The target is a DUF2249 domain-containing protein from Gammaproteobacteria.

Target sequence: MGEVLLDVSALEAPEPLQRAIEAALALREGQYLRMHHRMRPVHLYPWLASEGFASDTRRHGEDCEVFIWRQDDTPAQRAAEAAASALPHWRE

Starting nanobody, numbered sequentially along the chain: ELQLVESGGGLVQAGGSLTVSCAASGRGVSSDLEGWSRQAPGKERELVAVISKEGMALYADTVKGRFTISRDNAKNTLYLQMNSLKPEDTAMYYCAAEKFRRKPNTYWGQGTQVTVSG

Here is the predicted structure of the unmutated complex.
Amino acid sequence: MGEVLLDVSALEAPEPLQRAIEAALALREGQYLRMHHRMRPVHLYPWLASEGFASDTRRHGEDCEVFIWRQDDTPAQRAAEAAASALPHWRE
Amino acid sequence: ELQLVESGGGLVQAGGSLTVSCAASGRGVSSDLEGWSRQAPGKERELVAVISKEGMALYADTVKGRFTISRDNAKNTLYLQMNSLKPEDTAMYYCAAEKFRRKPNTYWGQGTQVTVSG
């Protein structure tokens, strides 16, 4: 279905968190969010879990790629996991 | 090493108020984003509030208008003022700090229990 790209690596706190929340809420069936971030967004993970989203955080150079999808959206999950598999796990 | 210690939790009646605190100590204590999350039994941890070093705050919808996050830079202490408490606010409250680094470190406290009866 679709990859939604979000690069927040140049933004200052708390804008990356706000942008991630807005983008996650806008995900439609079959879509996943791929977010490029300078650091692991530690405050985002509790929000995702409480709002019914799953995520997979991968290393991209010295930055992070965070993949986000609605927990019950199996097509989005499969697409996100396939895209994420090309990147090493964070903290291997 | 940065350490975070929560305090101020306890038992409170529904409709009451409580303030929890998070004291930061150790080297290099300046943080770019600080916040509170909570975890109720059998549930996943959820975001409550965050505040940037410039003082911009963001709140979860479930606590907007009832909770206020603030920071005392002189004491390196983060506060969460909780008003109009509900039984649904019962949870272990954790503070966390983020520092911008080339290899980011995430710092969490051990939590303080808030129990709302009523």

No affinity measurements stand behind what follows; the structures and the binding outcomes are all predictions.

Trial 1 changes the binder's leucine 58 to phenylalanine, in CDR2, and predicted binding is far lower than for the starting design. Leu58 rests against Leu17 and Gln18 on a target helix, whereas the Phe58 variant cannot be placed on the target with confidence. Both side chains are hydrophobic, so the likely difficulty is the size and rigidity of the ring. The starting design remains the baseline, the best design so far.

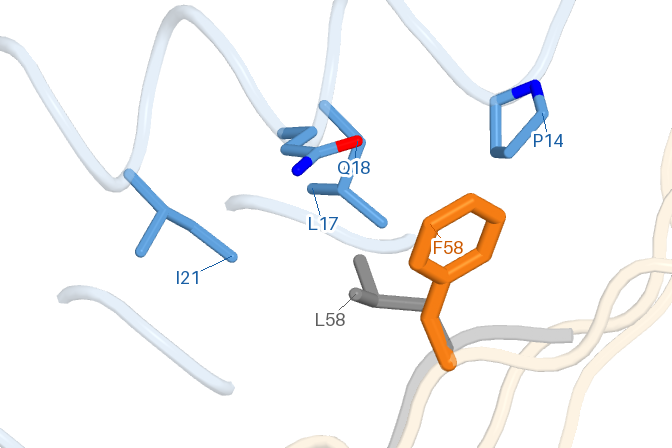
Leucine 58 to phenylalanine, overlaid on the earlier pose, with the old side chain in gray, the new one in orange and target Pro14, Leu17, Gln18 and Ile21 in blue. These views use one predicted model apiece and draw its polar contacts as dashes; the text counts only contacts that most of the models share.

Under trial 2, leucine 58 to aspartate, modelled binding is far worse. No reliable pose emerges to replace the one in which leucine meets target Leu17 and Gln18. Aspartate branches much as leucine does but is charged, and shedding its water beside a nonpolar side chain is probably costly. Leu58 stays.

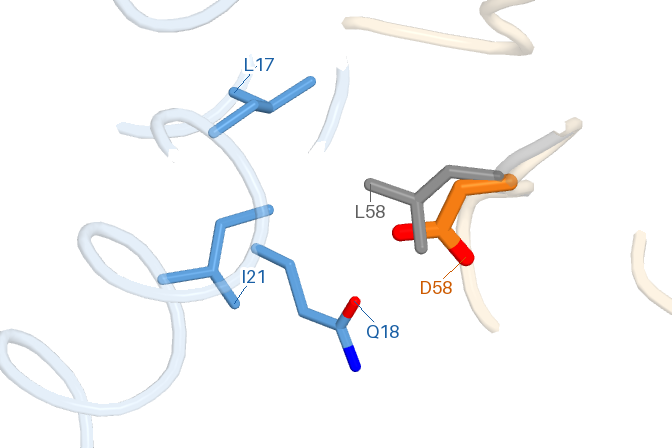
Leucine 58 to aspartate, overlaid on the earlier pose beside target Leu17, Gln18 and Ile21.

When it comes to trial 3, serine 52 to methionine in CDR2, predicted binding gets much worse. The small serine sits against Ala13 in a target loop, and with methionine the arrangement of the complex becomes uncertain. A reasonable inference is that the two loops approach too closely to admit a long side chain. The baseline keeps Ser52.

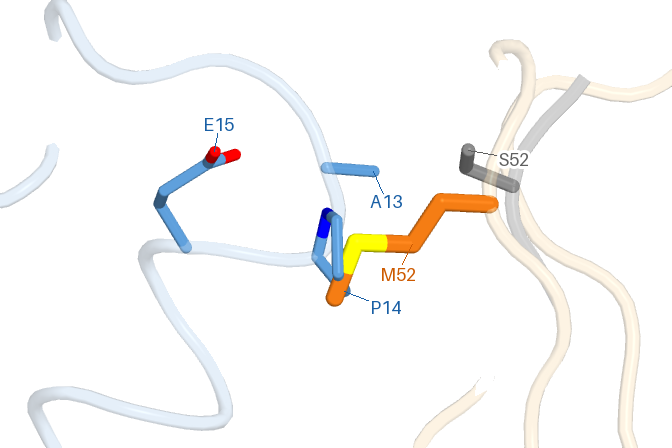
Serine 52 to methionine, overlaid on the earlier pose beside target Ala13, Pro14 and Glu15.

Computed binding after trial 4, threonine 106 to glutamate in CDR3, is better than that of the baseline. Thr106 makes a hydrogen bond to target Arg40 and leans on target Val42. Glu106 keeps the valine contact and forms a salt bridge with the arginine. Giving a positive side chain a negative partner in place of a neutral hydroxyl plausibly accounts for the gain, and Glu106 is carried forward.

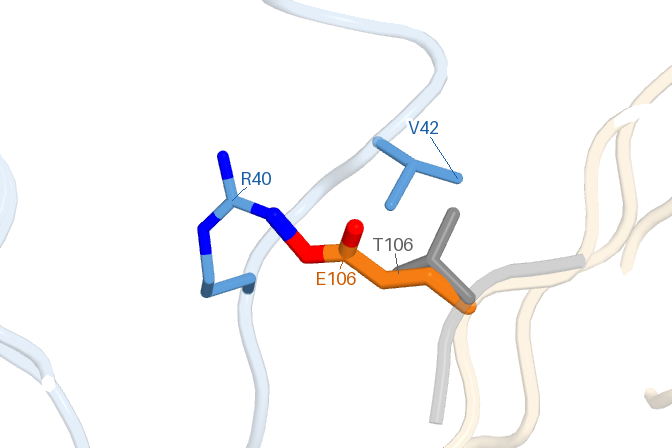
Threonine 106 to glutamate, with target Arg40 and Val42.

Engineered into this baseline in trial 5, glycine 35 to leucine in CDR1 is predicted to loosen binding greatly. Gly35 only grazes target His43, and the leucine variant has no dependable pose. A light contact can look like room to grow, but glycine may be there because a large side chain would crowd the histidine or the binder's own neighbouring residues. Gly35 is retained.

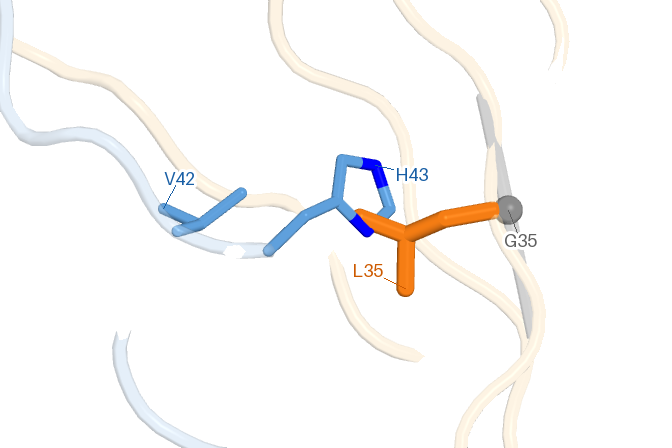
Glycine 35 to leucine, overlaid on the earlier pose beside target Val42 and His43.

For trial 6, glutamate 98 to lysine in CDR3, expected binding is far lower. Glu98 lies against target Met39, Pro41, Val42 and His43, and hydrogen bonds to the backbone of Val42 and His43, where a helix begins. Exposed backbone NH groups at the start of a helix generally suit a carboxylate. Lysine reverses the charge and cannot accept such bonds, which may be why the variant finds no convincing placement. It is set aside.

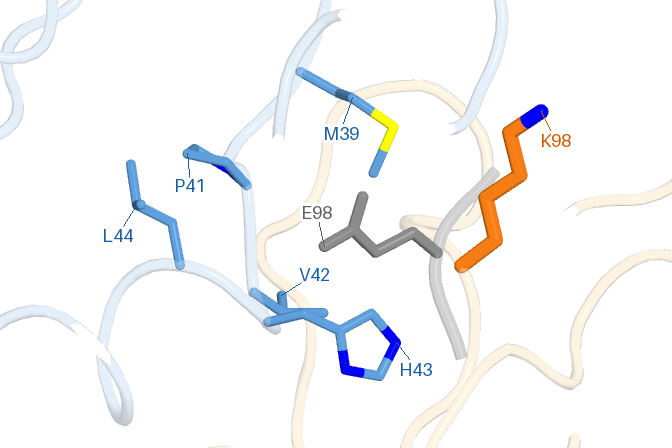
Glutamate 98 to lysine, overlaid on the earlier pose beside target Met39, Pro41, Val42 and His43.

Under trial 7, glutamate 98 to arginine, predicted binding is far worse. The pose that joins Glu98 to the target backbone gives way to an unresolved complex. Arginine forms hydrogen bonds readily, but as a donor, and its agreement with lysine suggests that this site disfavors a long, positive side chain. The baseline is unchanged.

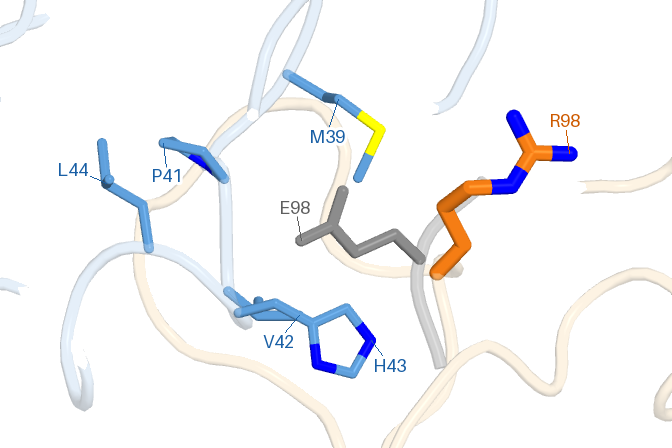
Glutamate 98 to arginine, overlaid on the earlier pose beside target Met39, Pro41, Val42 and His43.

Trial 8 combines valine 50 to isoleucine with methionine 56 to isoleucine, both in CDR2, and modelled binding gets much worse. In the baseline, Val50 touches target Leu17 and His43, and Met56 covers target Pro14; the double variant yields no trustworthy pose. Isoleucine adds bulk at 50 and replaces a flexible chain with a stiffer, branched one at 56. Either could spoil a close fit, but their effects cannot be separated, and neither is kept.

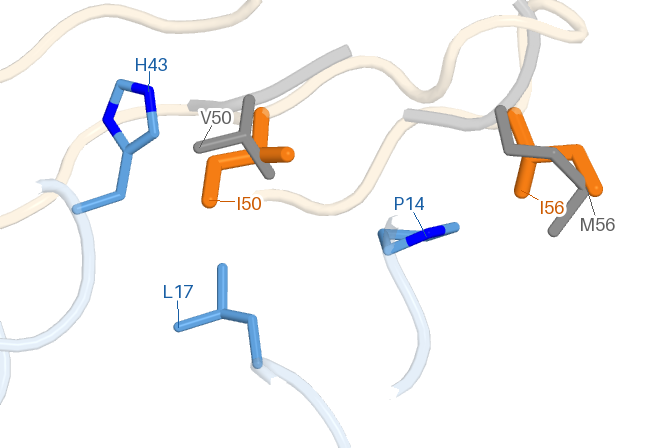
Valine 50 to isoleucine and methionine 56 to isoleucine, overlaid on the earlier pose beside target Pro14, Leu17 and His43.

Predicted binding after trial 9, glutamate 98 to aspartate, is better than that of the baseline. The shorter acid still touches target Met39 but gives up Pro41, Val42 and His43, including the backbone hydrogen bonds. Elsewhere, binder Asp32 comes to rest on target Met39. These contacts do not readily explain the improvement, although aspartate does preserve the negative charge that lysine and arginine reverse. Asp98 enters the baseline.

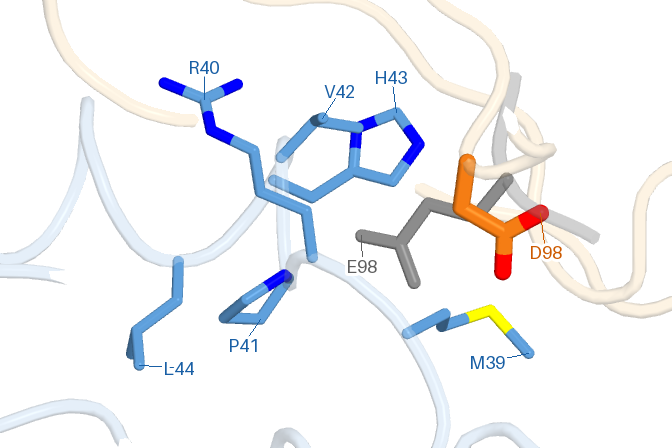
Glutamate 98 to aspartate, with target Met39, Arg40, Pro41, Val42 and His43.

Introduced in trial 10, phenylalanine 100 to tyrosine in CDR3 sharply loosens computed binding. Phe100 has no consistent contact with the target in this baseline, nor does Tyr100 in the variant, yet the binder shifts its position on the target. The contacts leave it unclear why an added hydroxyl matters so much. Phe100 stays.

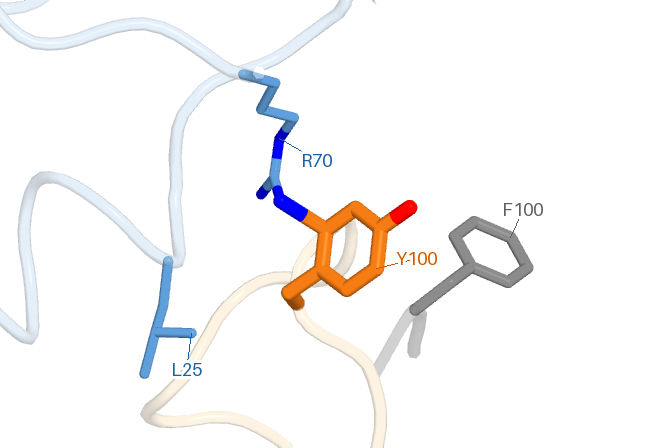
Phenylalanine 100 to tyrosine, with the earlier binder overlaid on the new pose and target Leu25 and Arg70 drawn.

For trial 11, aspartate 98 to glutamate together with arginine 101 to aspartate in CDR3, predicted binding is higher. Glu98 recovers its contacts with target Pro41, Val42 and His43, along with the backbone hydrogen bonds. Arg101 only brushes target Trp90, and Asp101 has no regular partner. Binder Phe100 now reaches target Ala13, Pro16 and His37, while binder Asp32, Pro104 and Trp108 lose touch with target Met39, Arg40 and Pro46, respectively.

Both substitutions are carried forward. The resulting design differs from that of trial 4 only at position 101, so the successive gains point to a benefit from Asp101, perhaps through loop shape or overall charge. They do not show that the return to glutamate helps.

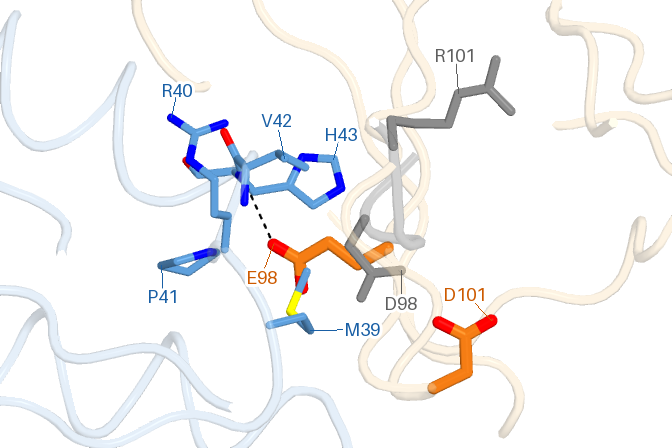
Aspartate 98 to glutamate and arginine 101 to aspartate, with target Met39, Arg40, Pro41, Val42 and His43.

Under trial 12, glycine 35 to tyrosine, expected binding is far worse. Glycine again makes only glancing contact with target His43, and the tyrosine variant does not settle into a credible complex. With an aliphatic and an aromatic replacement faring alike, lack of space is the simplest reading. The baseline keeps Gly35.

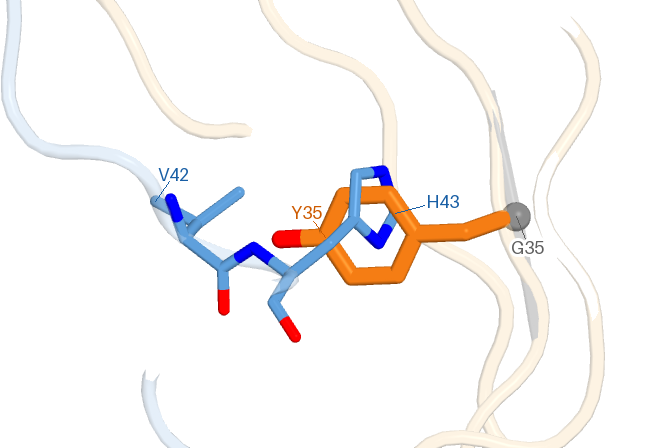
Glycine 35 to tyrosine, overlaid on the earlier pose beside target Val42 and His43.

When it comes to trial 13, glutamate 106 to aspartate, modelled binding gets better. Both acids lie against target Arg40 and Val42 and form the salt bridge with Arg40, so the visible differences are elsewhere. Binder Asp32 regains target Met39, the Gly35 backbone gains a hydrogen bond to target His43, and binder Arg102 forms a salt bridge with target Glu62. Meanwhile, binder Glu98 leaves target Met39, and Phe100 leaves target Ala13 and Pro16. The shorter side chain may hold the same charge pair while letting the binder seat more comfortably. Asp106 joins the baseline.

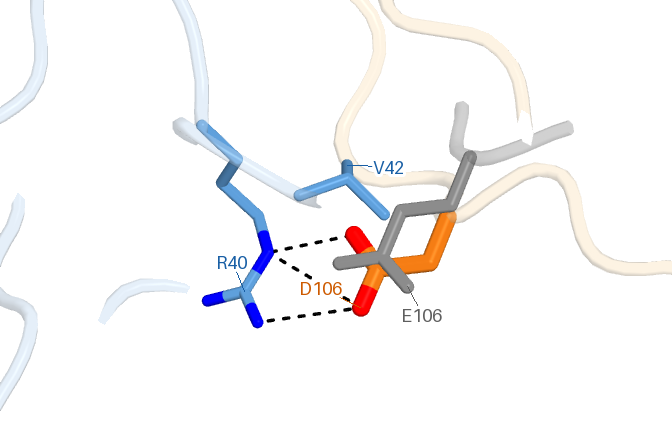
Glutamate 106 to aspartate, with target Arg40 and Val42.

Predicted binding after trial 14, aspartate 106 to tyrosine, is worse than that of the baseline. Tyrosine still touches target Arg40 and Val42 but cannot form the salt bridge. The bridge from binder Arg102 to target Glu62 also disappears, and binder Asp32 leaves target Met39 and lies near the like-charged target Glu12. Renewed contacts of binder Glu98 with target Met39 and Phe100 with target Ala13 apparently do not compensate. Together with trial 4, this suggests that position 106 benefits from negative charge beyond any packing it supplies. Asp106 stays.

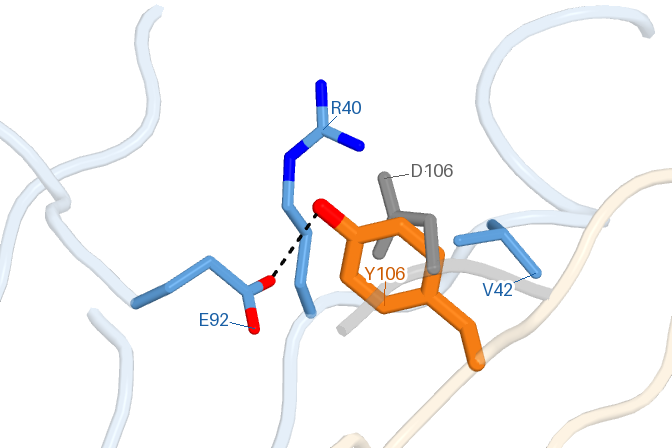
Aspartate 106 to tyrosine, with the earlier binder overlaid on the new pose beside target Arg40, Val42 and Glu92.

Built into the baseline in trial 15, glutamate 98 to leucine greatly loosens predicted binding. Glu98 here contacts target Pro41, Val42 and His43 and retains its backbone hydrogen bonds; with leucine, no well-defined complex is found. Leucine could offer nonpolar packing but has no charge or side-chain acceptor. Avoiding positive charge therefore seems insufficient at this position, and the acid is kept.

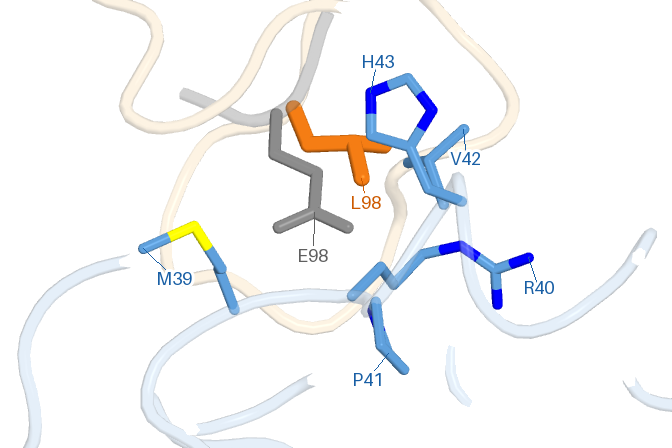
Glutamate 98 to leucine, overlaid on the earlier pose beside target Met39, Arg40, Pro41, Val42 and His43.

For trial 16, glutamate 98 to leucine with aspartate 106 to glutamate, computed binding is far lower. The baseline's acids engage the target from Arg40 to His43, but the variant's pose is too uncertain to assign contacts. Leu98 alone produces a comparable drop, while Glu106 supports a bound pose in earlier designs, so leucine is probably the main cause. Neither substitution is adopted.

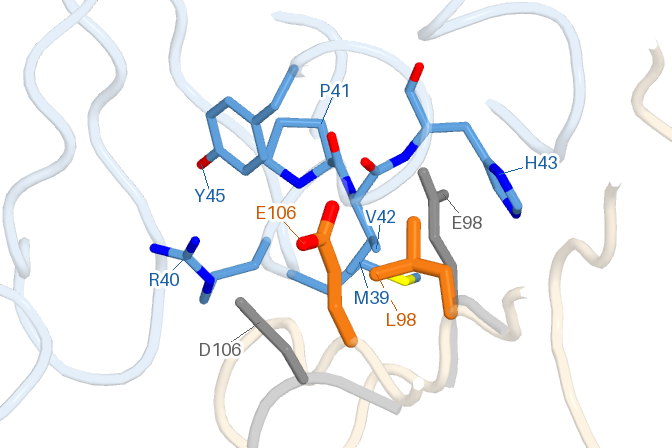
Glutamate 98 to leucine and aspartate 106 to glutamate, overlaid on the earlier pose beside target Met39, Arg40, Pro41, Val42 and His43.

Under trial 17, leucine 58 to methionine, predicted binding is essentially unaffected. Leu58 touches target Pro14 and Gln18 in this baseline, and Met58 keeps both while also reaching target Leu17. A flexible nonpolar chain seems to fit where a rigid ring or an acid does not, although the extra contact brings no clear advantage. The baseline retains Leu58.

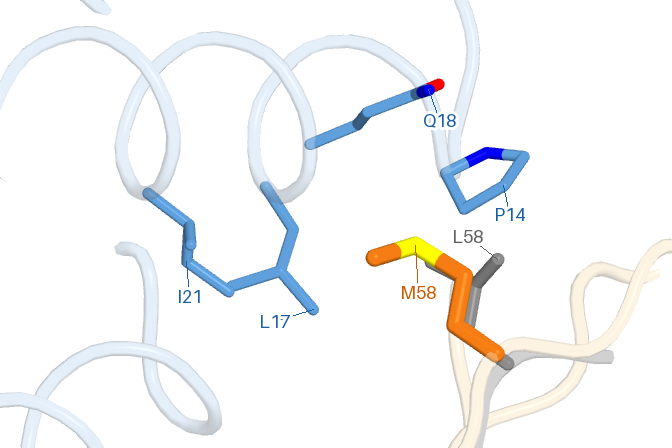
Leucine 58 to methionine, with target Pro14, Leu17, Gln18 and Ile21.

Trial 18 pairs leucine 58 to alanine with glutamate 98 to arginine, and expected binding gets much worse. The variant has no reliable placement. Alanine would probably fall short of target Pro14 and Gln18, and arginine removes the carboxylate that bonds to the backbone of target Val42 and His43. Since Arg98 alone is highly damaging in trial 7, the cost of Ala58 cannot be judged. Both substitutions are dropped.

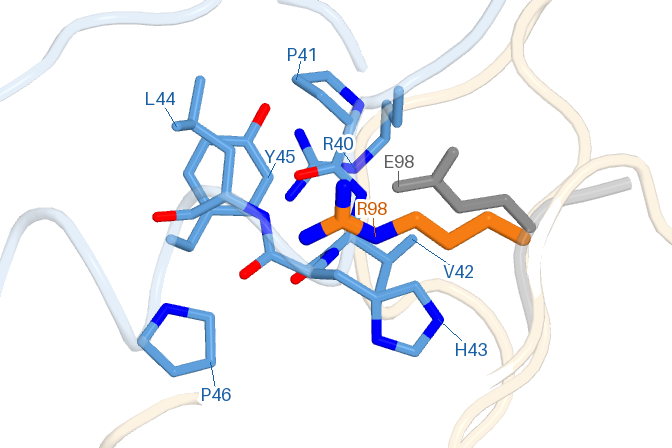
Glutamate 98 to arginine, overlaid on the earlier pose beside the target stretch from Arg40 to Pro46.

The best design overall is that of trial 13, with predicted binding far better than the start and a confidently modelled interface. Its net substitutions are arginine 101 to aspartate and threonine 106 to aspartate.

Final sequence: ELQLVESGGGLVQAGGSLTVSCAASGRGVSSDLEGWSRQAPGKERELVAVISKEGMALYADTVKGRFTISRDNAKNTLYLQMNSLKPEDTAMYYCAAEKFDRKPNDYWGQGTQVTVSG

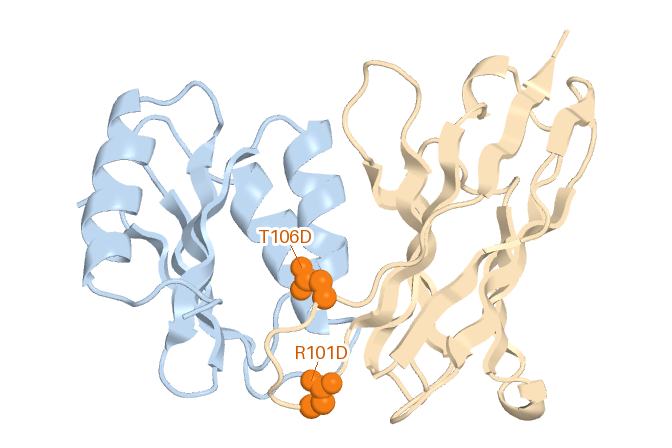
The whole final complex, with the target in pale blue, the binder in pale orange and the side chains that differ from the start, Asp101 and Asp106, as orange spheres.

The predictions favor a binder that presents CDR3 acids to the target stretch from Met39 to His43. At binder position 106, facing target Arg40, aspartate does best, and glutamate also improves on threonine. Position 98 accepts either acid: glutamate reaches the backbone at the start of the target helix, while aspartate does better alongside Arg101 and is untested alongside Asp101. Aspartate is preferred to arginine at 101, apparently for indirect reasons. The preference for acids is local, since binder Arg102 pairs with target Glu62.

Around these charges, the models favor a close, largely nonpolar fit. Binder Leu33, Val50, Ser52, Met56 and Leu58 cover target Ala13, Pro14, Leu17 and Gln18, with leucine and methionine serving about equally at 58. The binder backbone at Leu33, Gly35 and Ala96 hydrogen bonds to target His43, and binder Phe100 lies against target Arg38 and Met39. Framework residues Ser37, Glu44, Arg45, Leu47 and Trp108 meet the helical target surface from Val42 to Ala49, though their preferences are untested.

The predictions argue against a positive residue or leucine at binder position 98, loss of the acid at 106, bulky side chains at 35 or 52, phenylalanine or aspartate at 58, tyrosine at 100, and isoleucine at 50 and 56 together.